User: The target is a PadR family transcriptional regulator from an unclassified Streptomyces, possibly just one domain of it.

Target sequence: MRAELGQGTELFALGGGGLVDQLQQVAPARSWLARAERQMVGQRPRTVYAITEDGRDRLAEWLHEPGEGPVLECEQLLQVFFAESASPADTLATLRAARAWAVERNRGNLAAARDYQAGEGPFPKRAAQLLLVGRFLTDYYRLVAEWSDWAADLVQHWPDDLRDADVAAEQFAETVRRAAWSHG

Starting binder: SEEDFAEIWLLAGLLMLEEEGKDSEGLEELLSSGDFSVDEAIDAFAEVLKKNGISGADQIVDKFKSMKVKSE

Predicted complex (target, then binder):
Amino acid sequence: MRAELGQGTELFALGGGGLVDQLQQVAPARSWLARAERQMVGQRPRTVYAITEDGRDRLAEWLHEPGEGPVLECEQLLQVFFAESASPADTLATLRAARAWAVERNRGNLAAARDYQAGEGPFPKRAAQLLLVGRFLTDYYRLVAEWSDWAADLVQHWPDDLRDADVAAEQFAETVRRAAWSHG
Amino acid sequence: SEEDFAEIWLLAGLLMLEEEGKDSEGLEELLSSGDFSVDEAIDAFAEVLKKNGISGADQIVDKFKSMKVKSE
């Protein structure tokens, strides 16, 4: 257990005026995570913050645990699940919106990837981490778009009453084949 | 908890700005607050990136929003 009054508190307690007094006035809460510094930028005072060693330790503590697994949030899946309460046209619009969303997000992802390839990306010291995140997002957006196209092909043939919908046996057989990717 | 992840985002933001030698002006309300959400932390960081004129900031913010841990 480390002192909660680490480097940030020492900074705040040092002087009888000037910079230290200003710092104490602006950062009482969370002072162990970040140290505050009043600066004059031109004639305008402002407060800037820097991470403390206690803040770095907090990050490290979190990073030592692998965490919970990813959580999917997808409104379009929920709308598909309740599609019987609307029309097939509404479901097609949902799927087309999901596809458009994925394509638009991937345009930014591709642009960023090209910037890093050219040595021009922001945060160049994080390129290794951003490669991993960027590849995950690229594959995710592709999945959404491909799923949307496949689902739309099925939905456009749905009956008005989904209780009458017939699912070809080969669709479930294909689903099993796809799901077996984890079979070891 | 959400408070734990909001702290993580704040710390990550401070570390990233330090790496670039950029100004953290605009984070003072979060740092003085006893309570803020992950969304508030990400939005505040996004504003700081814009104030610092960091090229590609929108794409970085989009990645942050894609990586955030949902509270509910």

How does the binder sit?

Model: Every structure and binding effect here is inferred by computation, not observed. The binder's first helix lays Phe5, Ile8 and Leu11 on a target patch including Leu33, Ile51, Leu59 and Trp62, while its acidic residues pair with target arginines. Its second helix covers target Tyr49, and its fourth runs along target Leu130, Val133 and Leu137. Several binder side chains surround target Phe123.

User: Take the start as the current lead. What about changing binder serine 37 to threonine and serine 55 to lysine?

Model: Both sit in loops, Ser37 without a steady contact and Ser55 grazing target Pro122. The mutant comes out level in the prediction, so the start stays. Lys55 forms a salt bridge with target Glu120, but contacts elsewhere loosen, perhaps offsetting it.

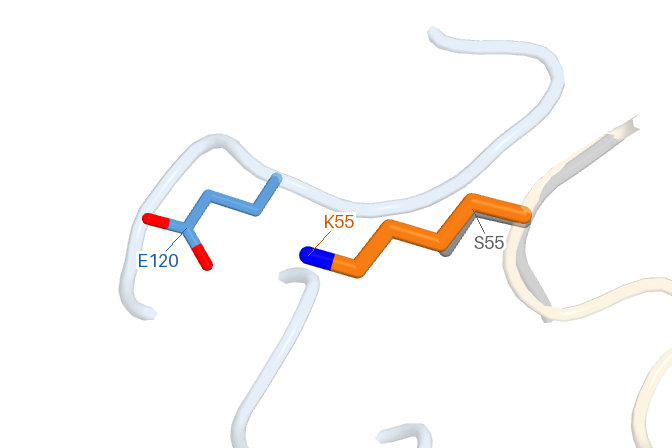
Serine 55 to lysine beside target Glu120, with the old side chain gray, the new one orange and target residues blue. These views use one predicted model apiece and draw its polar contacts as dashes; only those that persist from model to model count as bonds in the text.

User: Serine 32 to lysine, serine 55 to lysine and lysine 63 to methionine?

Model: Ser32 and Ser55 hardly touch the target, while fourth-helix Lys63 lies on its Leu130 and Leu137. This mutant comes out ahead in the prediction, and all three changes carry forward. Met63 adds target Val133, Lys55 pairs with target Asp115 and Glu120, and Lys32 finds no steady partner. Methionine probably suits that greasy surface better than a charge, though its share is not isolated.

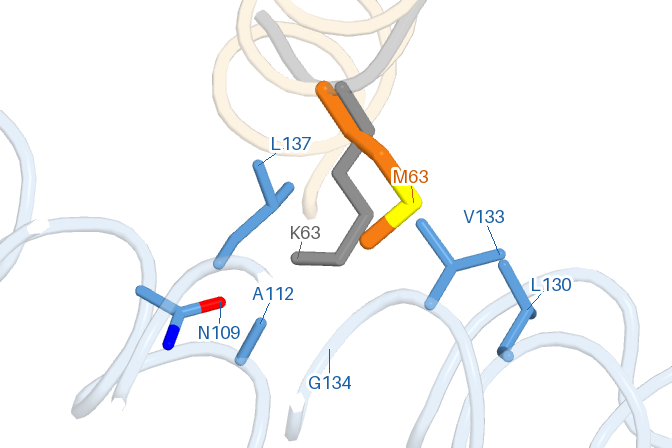
Lysine 63 to methionine near target Leu130, Val133 and Leu137.

User: Leucine 15 to glutamate with aspartate 62 to asparagine?

Model: First-helix Leu15 brushes target Arg56, Leu59 and Arg126, and fourth-helix Asp62 has a backbone hydrogen bond with target Arg105. The pair comes out behind in the prediction. Glu15 bridges to Arg56, but Asn62 keeps little contact with Arg105. Removing an acid there, or putting one beside Leu59, may be costly.

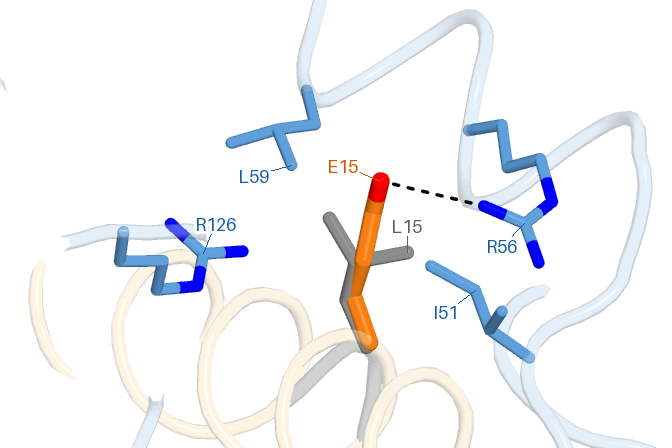
Leucine 15 to glutamate among target Ile51, Arg56, Leu59 and Arg126.

User: Glutamate 19 to arginine and lysine 32 to arginine?

Model: Glu19 rests on target Lys125 and forms a salt bridge with target Arg126; Lys32 has no lasting contact. The mutant comes out far behind in the prediction, without a reliable placement. Charge repulsion at position 19 is the likely cause.

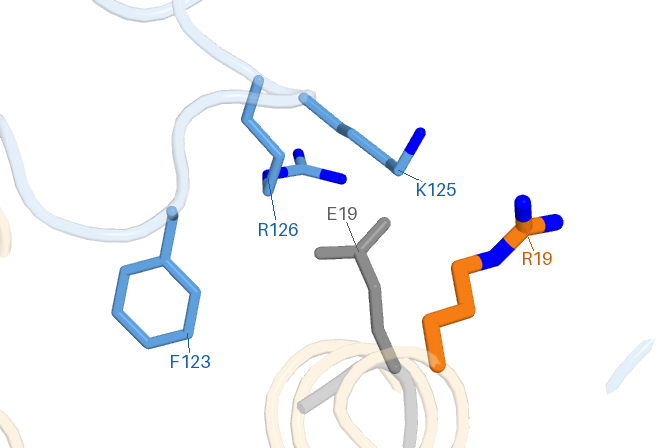
Glutamate 19 to arginine near target Phe123, Lys125 and Arg126.

User: Glutamate 3 to aspartate, glutamate 7 to arginine and glutamate 19 to alanine?

Model: Along the first helix, Glu3 has a backbone hydrogen bond with target Arg30, Glu7 pairs with target Arg58, and Glu19 with Arg126. In the prediction this comes out far behind, and its position is uncertain. Stripping acids from the face that meets these arginines plausibly explains it.

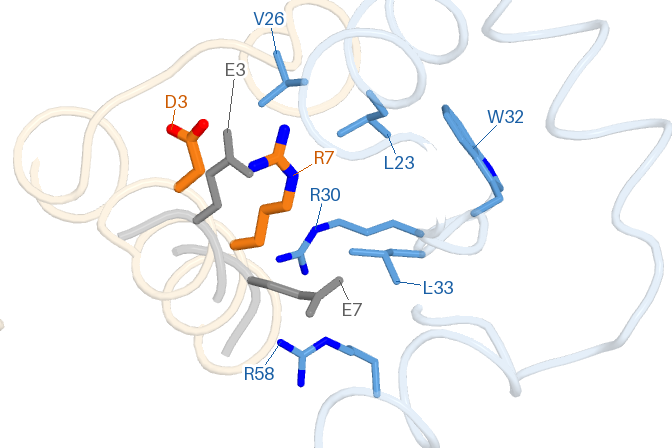
Glutamate 7 to arginine and glutamate 3 to aspartate near target Arg30, Leu33 and Arg58.

User: Glutamate 20 to alanine and lysine 70 to arginine?

Model: Glu20 leans on target Phe123, and Lys70, in the binder's tail, pairs with target Glu73. The mutant comes out about even in the prediction and is not kept. Both contacts survive, suggesting that position 20 can do without its charge.

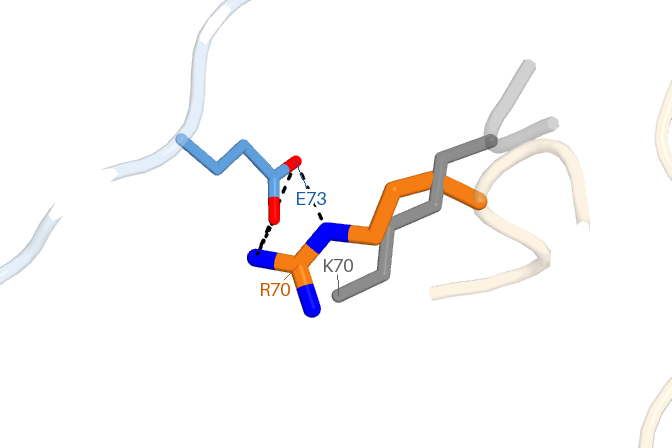
Lysine 70 to arginine beside target Glu73.

User: Leucine 14 to phenylalanine and glutamate 28 to glycine?

Model: Both touch target Tyr49, from the first and second helices respectively. Together they come out ahead in the prediction and enter the current lead. Phe14 spreads across target Ala34, Tyr49 and Ile51, while Gly28 leaves little contact. The ring probably fills this hydrophobic patch better, and glycine may make room.

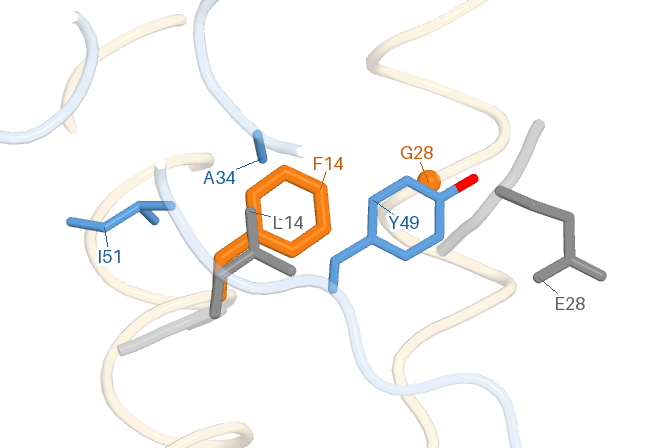
Leucine 14 to phenylalanine and glutamate 28 to glycine by target Ala34, Tyr49 and Ile51.

User: Leucine 15 to phenylalanine, glutamate 20 to tyrosine and serine 24 to threonine?

Model: Leu15 makes only glancing contacts, Glu20 touches Phe123, and loop residue Ser24 hydrogen-bonds to the backbone of target Thr47 and Tyr49. This comes out far behind in the prediction. Phe15 packs against target Arg56, Leu59 and Arg126, and Tyr20 bonds to Phe123's backbone, but Thr24 loses the serine's bonds. The added bulk may lift the loop off the target strand.

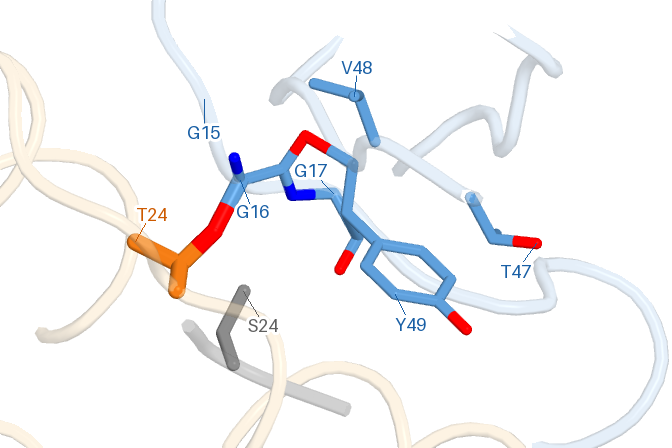
Serine 24 to threonine beside target Thr47, Val48 and Tyr49.

User: Methionine 16 to phenylalanine and lysine 70 to histidine?

Model: First-helix Met16 lies against target Phe123 and Arg126, and Lys70 pairs with Glu73. The prediction has this mutant coming out far behind. Phe16 keeps the same partners, but His70 loses the salt bridge and binder Glu19 stops packing against Arg126. A rigid ring may crowd that spot, and the shorter, mostly neutral histidine is a poor substitute for lysine.

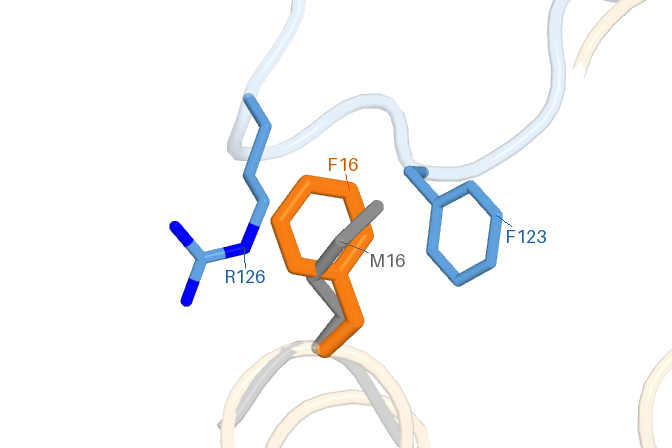
Methionine 16 to phenylalanine against target Phe123 and Arg126.

User: Glutamate 20 to arginine and aspartate 62 to proline?

Model: Glu20 sits on target Phe123 and Asp62 on target Arg105. The mutant comes out behind in the prediction. Arg20 bonds to target Pro122's backbone instead, Pro62 loses the hydrogen bond to Arg105, and the binder loop loses its bonds to Thr47. Proline may also strain the fourth helix.

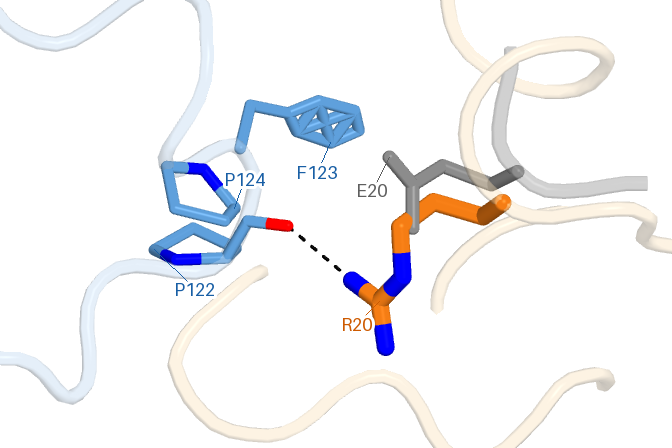
Glutamate 20 to arginine near target Pro122, Phe123 and Pro124.

User: Glutamate 20 to lysine and lysine 70 to arginine?

Model: Their target partners are still Phe123 and Glu73. In the prediction, the pair comes out behind. Both contacts remain and Lys20 adds a bond to Pro122's backbone, so contacts do not explain the drop. Arg70 was tolerated alongside Ala20 in an earlier lead, which casts suspicion on a positive charge near target Lys125 and Arg126.

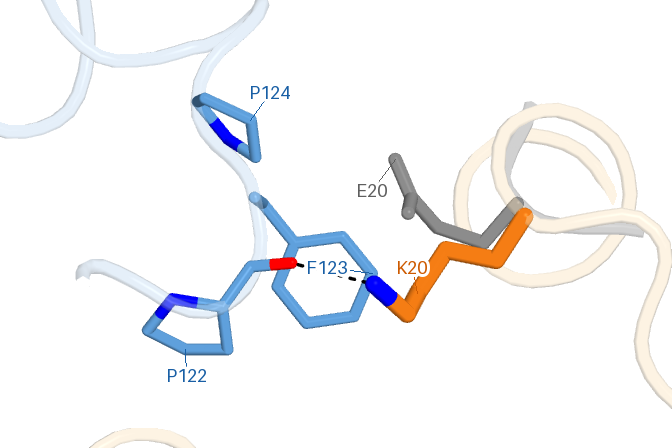
Glutamate 20 to lysine near target Pro122, Phe123 and Pro124.

User: Leucine 15 to phenylalanine with glutamate 19 to arginine?

Model: Leu15 skims target Ile51, Arg56, Leu59 and Arg126, and Glu19 pairs with that last arginine. The mutant comes out far behind in the prediction, with no dependable binding arrangement. Every mutant lacking Glu19 has shown this, pointing to its salt bridge, although other changes always came along.

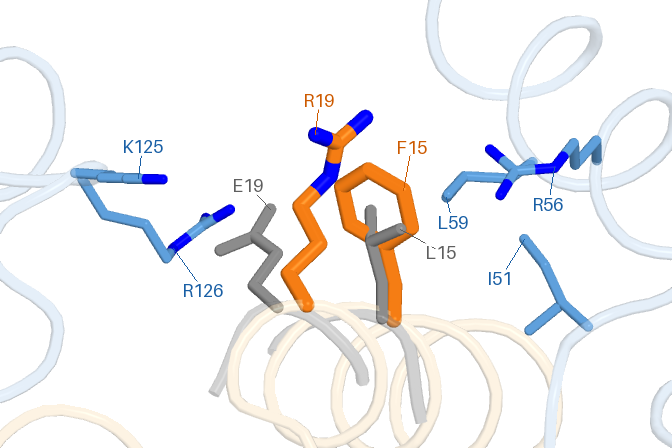
Leucine 15 to phenylalanine and glutamate 19 to arginine near target Arg56, Leu59 and Arg126.

User: Phenylalanine 5 to glutamine, glycine 28 to glutamate and serine 66 to threonine?

Model: Phe5 rests on target Trp62 and Gly28 grazes Tyr49. Fourth-helix Ser66 touches target Leu137 and hydrogen-bonds to target Arg105 and Tyr141. These come out far behind in the prediction. Gln5 leaves Trp62, Thr66 keeps only Arg105, and although Glu28 regains Tyr49, the nearby loop loses its bonds to Thr47. Any of these losses could contribute.

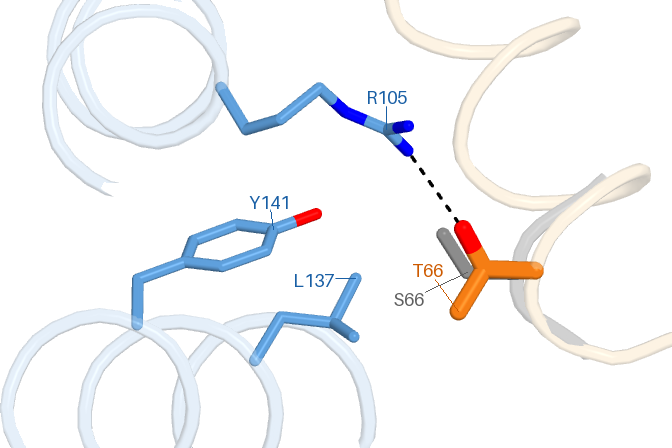
Serine 66 to threonine among target Arg105, Leu137 and Tyr141.

User: Glutamate 25 to aspartate and serine 66 to histidine?

Model: Second-helix Glu25 hydrogen-bonds to target Thr47, and Ser66 to Arg105 and Tyr141. This mutant comes out behind in the prediction. His66 packs against target Trp101, Leu137 and Tyr141, keeping the Tyr141 bond but not the Arg105 one. Asp25 touches Thr47 without bonding. The new packing apparently does not repay the losses.

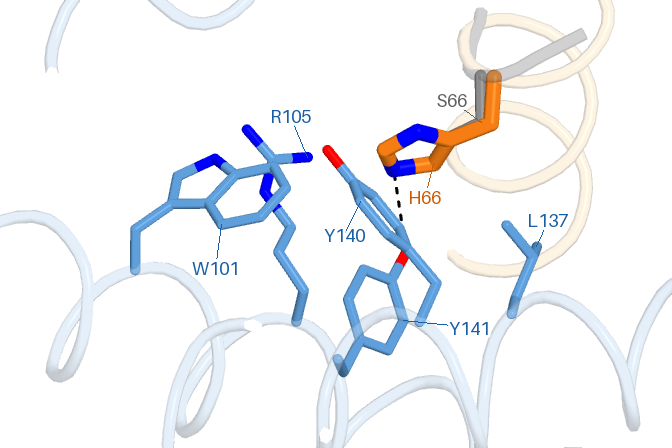
Serine 66 to histidine near target Trp101, Arg105, Leu137 and Tyr141.

User: Lysine 32 to serine, aspartate 62 to glutamate and methionine 67 to arginine?

Model: Lys32 now touches target Pro28, Asp62 meets Arg105, and fourth-helix Met67 covers target Val133. The trio comes out far behind in the prediction and cannot be placed with confidence. A charge against hydrophobic Val133 is a plausible cause, but not an isolated one.

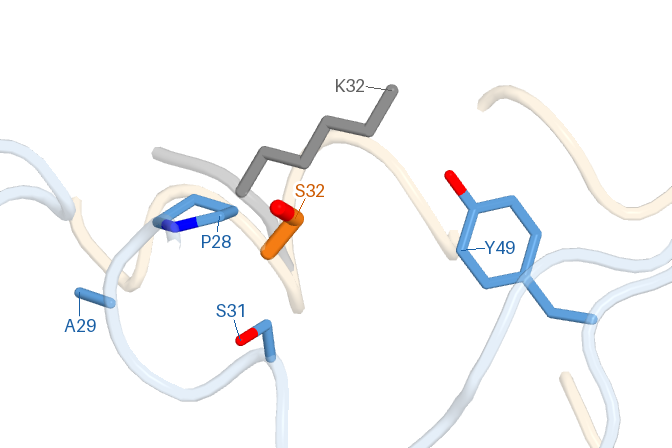
Lysine 32 to serine, overlaid on the current lead's pose, near target Pro28, Ala29, Ser31 and Tyr49.

User: Glycine 56 to histidine and isoleucine 60 to phenylalanine?

Model: Loop residue Gly56 has no steady partner, and fourth-helix Ile60 touches target Pro122 and Phe123. The mutant comes out ahead in the prediction and becomes the current lead. His56 covers target Ala111 and Ala112 and hydrogen-bonds to target Asp115, while Phe60 also reaches target Leu130. Both seem to fill spare space, outweighing binder Ser66's lost contacts with Arg105 and Leu137.

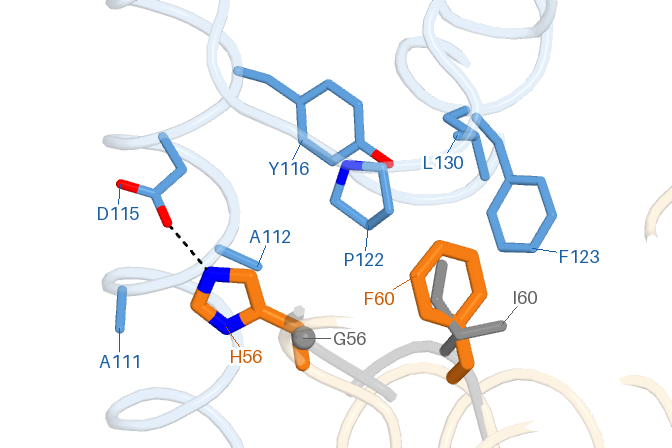
Isoleucine 60 to phenylalanine and glycine 56 to histidine near target Ala112, Asp115, Phe123 and Leu130.

User: Phenylalanine 5 to alanine and phenylalanine 14 to isoleucine?

Model: Phe5 meets target Trp62, and Phe14 spans Ala34, Tyr49 and Ile51. In the prediction this comes out behind. Ala5 loses Trp62 and Ile14 loses Ala34, so the smaller side chains probably leave hydrophobic surface uncovered.

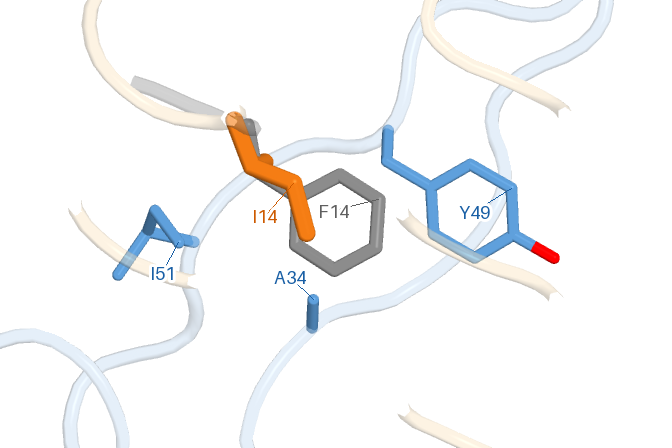
Phenylalanine 14 to isoleucine by target Ala34, Tyr49 and Ile51.

User: Lysine 22 to leucine and methionine 67 to leucine?

Model: Loop residue Lys22 brushes the target strand around Arg46, and Met67 covers Val133. The mutant comes out level in the prediction, leaving the current lead unchanged. Leu22 reaches target Phe123 with no evident benefit, and Leu67 keeps Val133, suggesting that either greasy side chain serves.

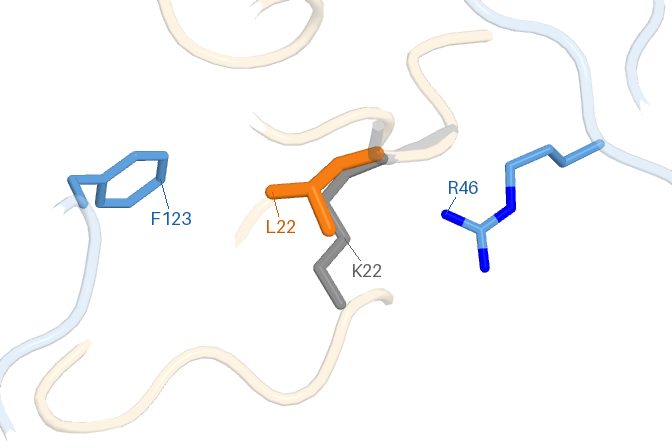
Lysine 22 to leucine near target Arg46 and Phe123.

User: Which design is best overall?

Model: The current lead, with Phe14, Gly28, Lys32, Lys55, His56, Phe60 and Met63 as its changes. It comes out far ahead of the start in the prediction, with a confidently modelled interface.

Final binder: SEEDFAEIWLLAGFLMLEEEGKDSEGLGELLKSGDFSVDEAIDAFAEVLKKNGIKHADQFVDMFKSMKVKSE

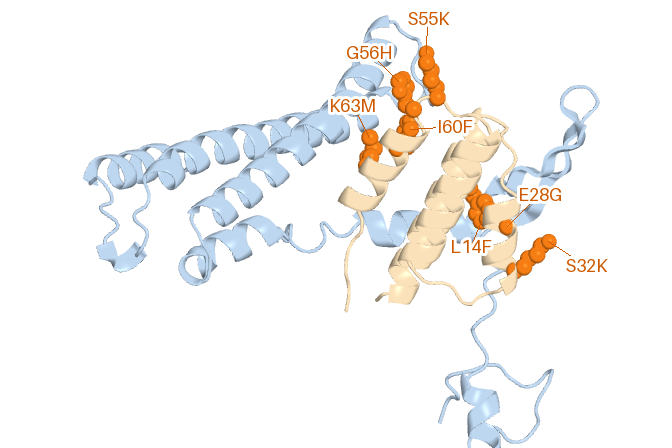
The final complex, with the target pale blue, the binder pale orange and side chains that differ from the start as orange spheres.

User: What does this target want from a binder?

Model: The predictions favor well-fitted hydrophobic cover edged by complementary charges, though changes came in groups and individual roles remain inferences. On one side, binder Phe5, Ile8 and Leu11 cover the target patch around Leu59 and Trp62, with aromatic Phe14 and Leu31 over Tyr49. On the other, binder Met16 and Phe60 meet target Phe123, and nonpolar residues at 63 and 67 cover target Val133.

They also favor binder acids at 4, 7, 19 and 62, facing target Arg58, Arg30, Arg126 and Arg105. Binder Lys55 and His56 suit target Asp115, lysine or arginine at 70 suits Glu73, and Ser24 holds the loop against the target strand.

They argue against positive charge at binder positions 7, 19, 20 and 67, smaller residues at 5 and 14, extra bulk at 15, 16, 24 and 66, and proline at 62.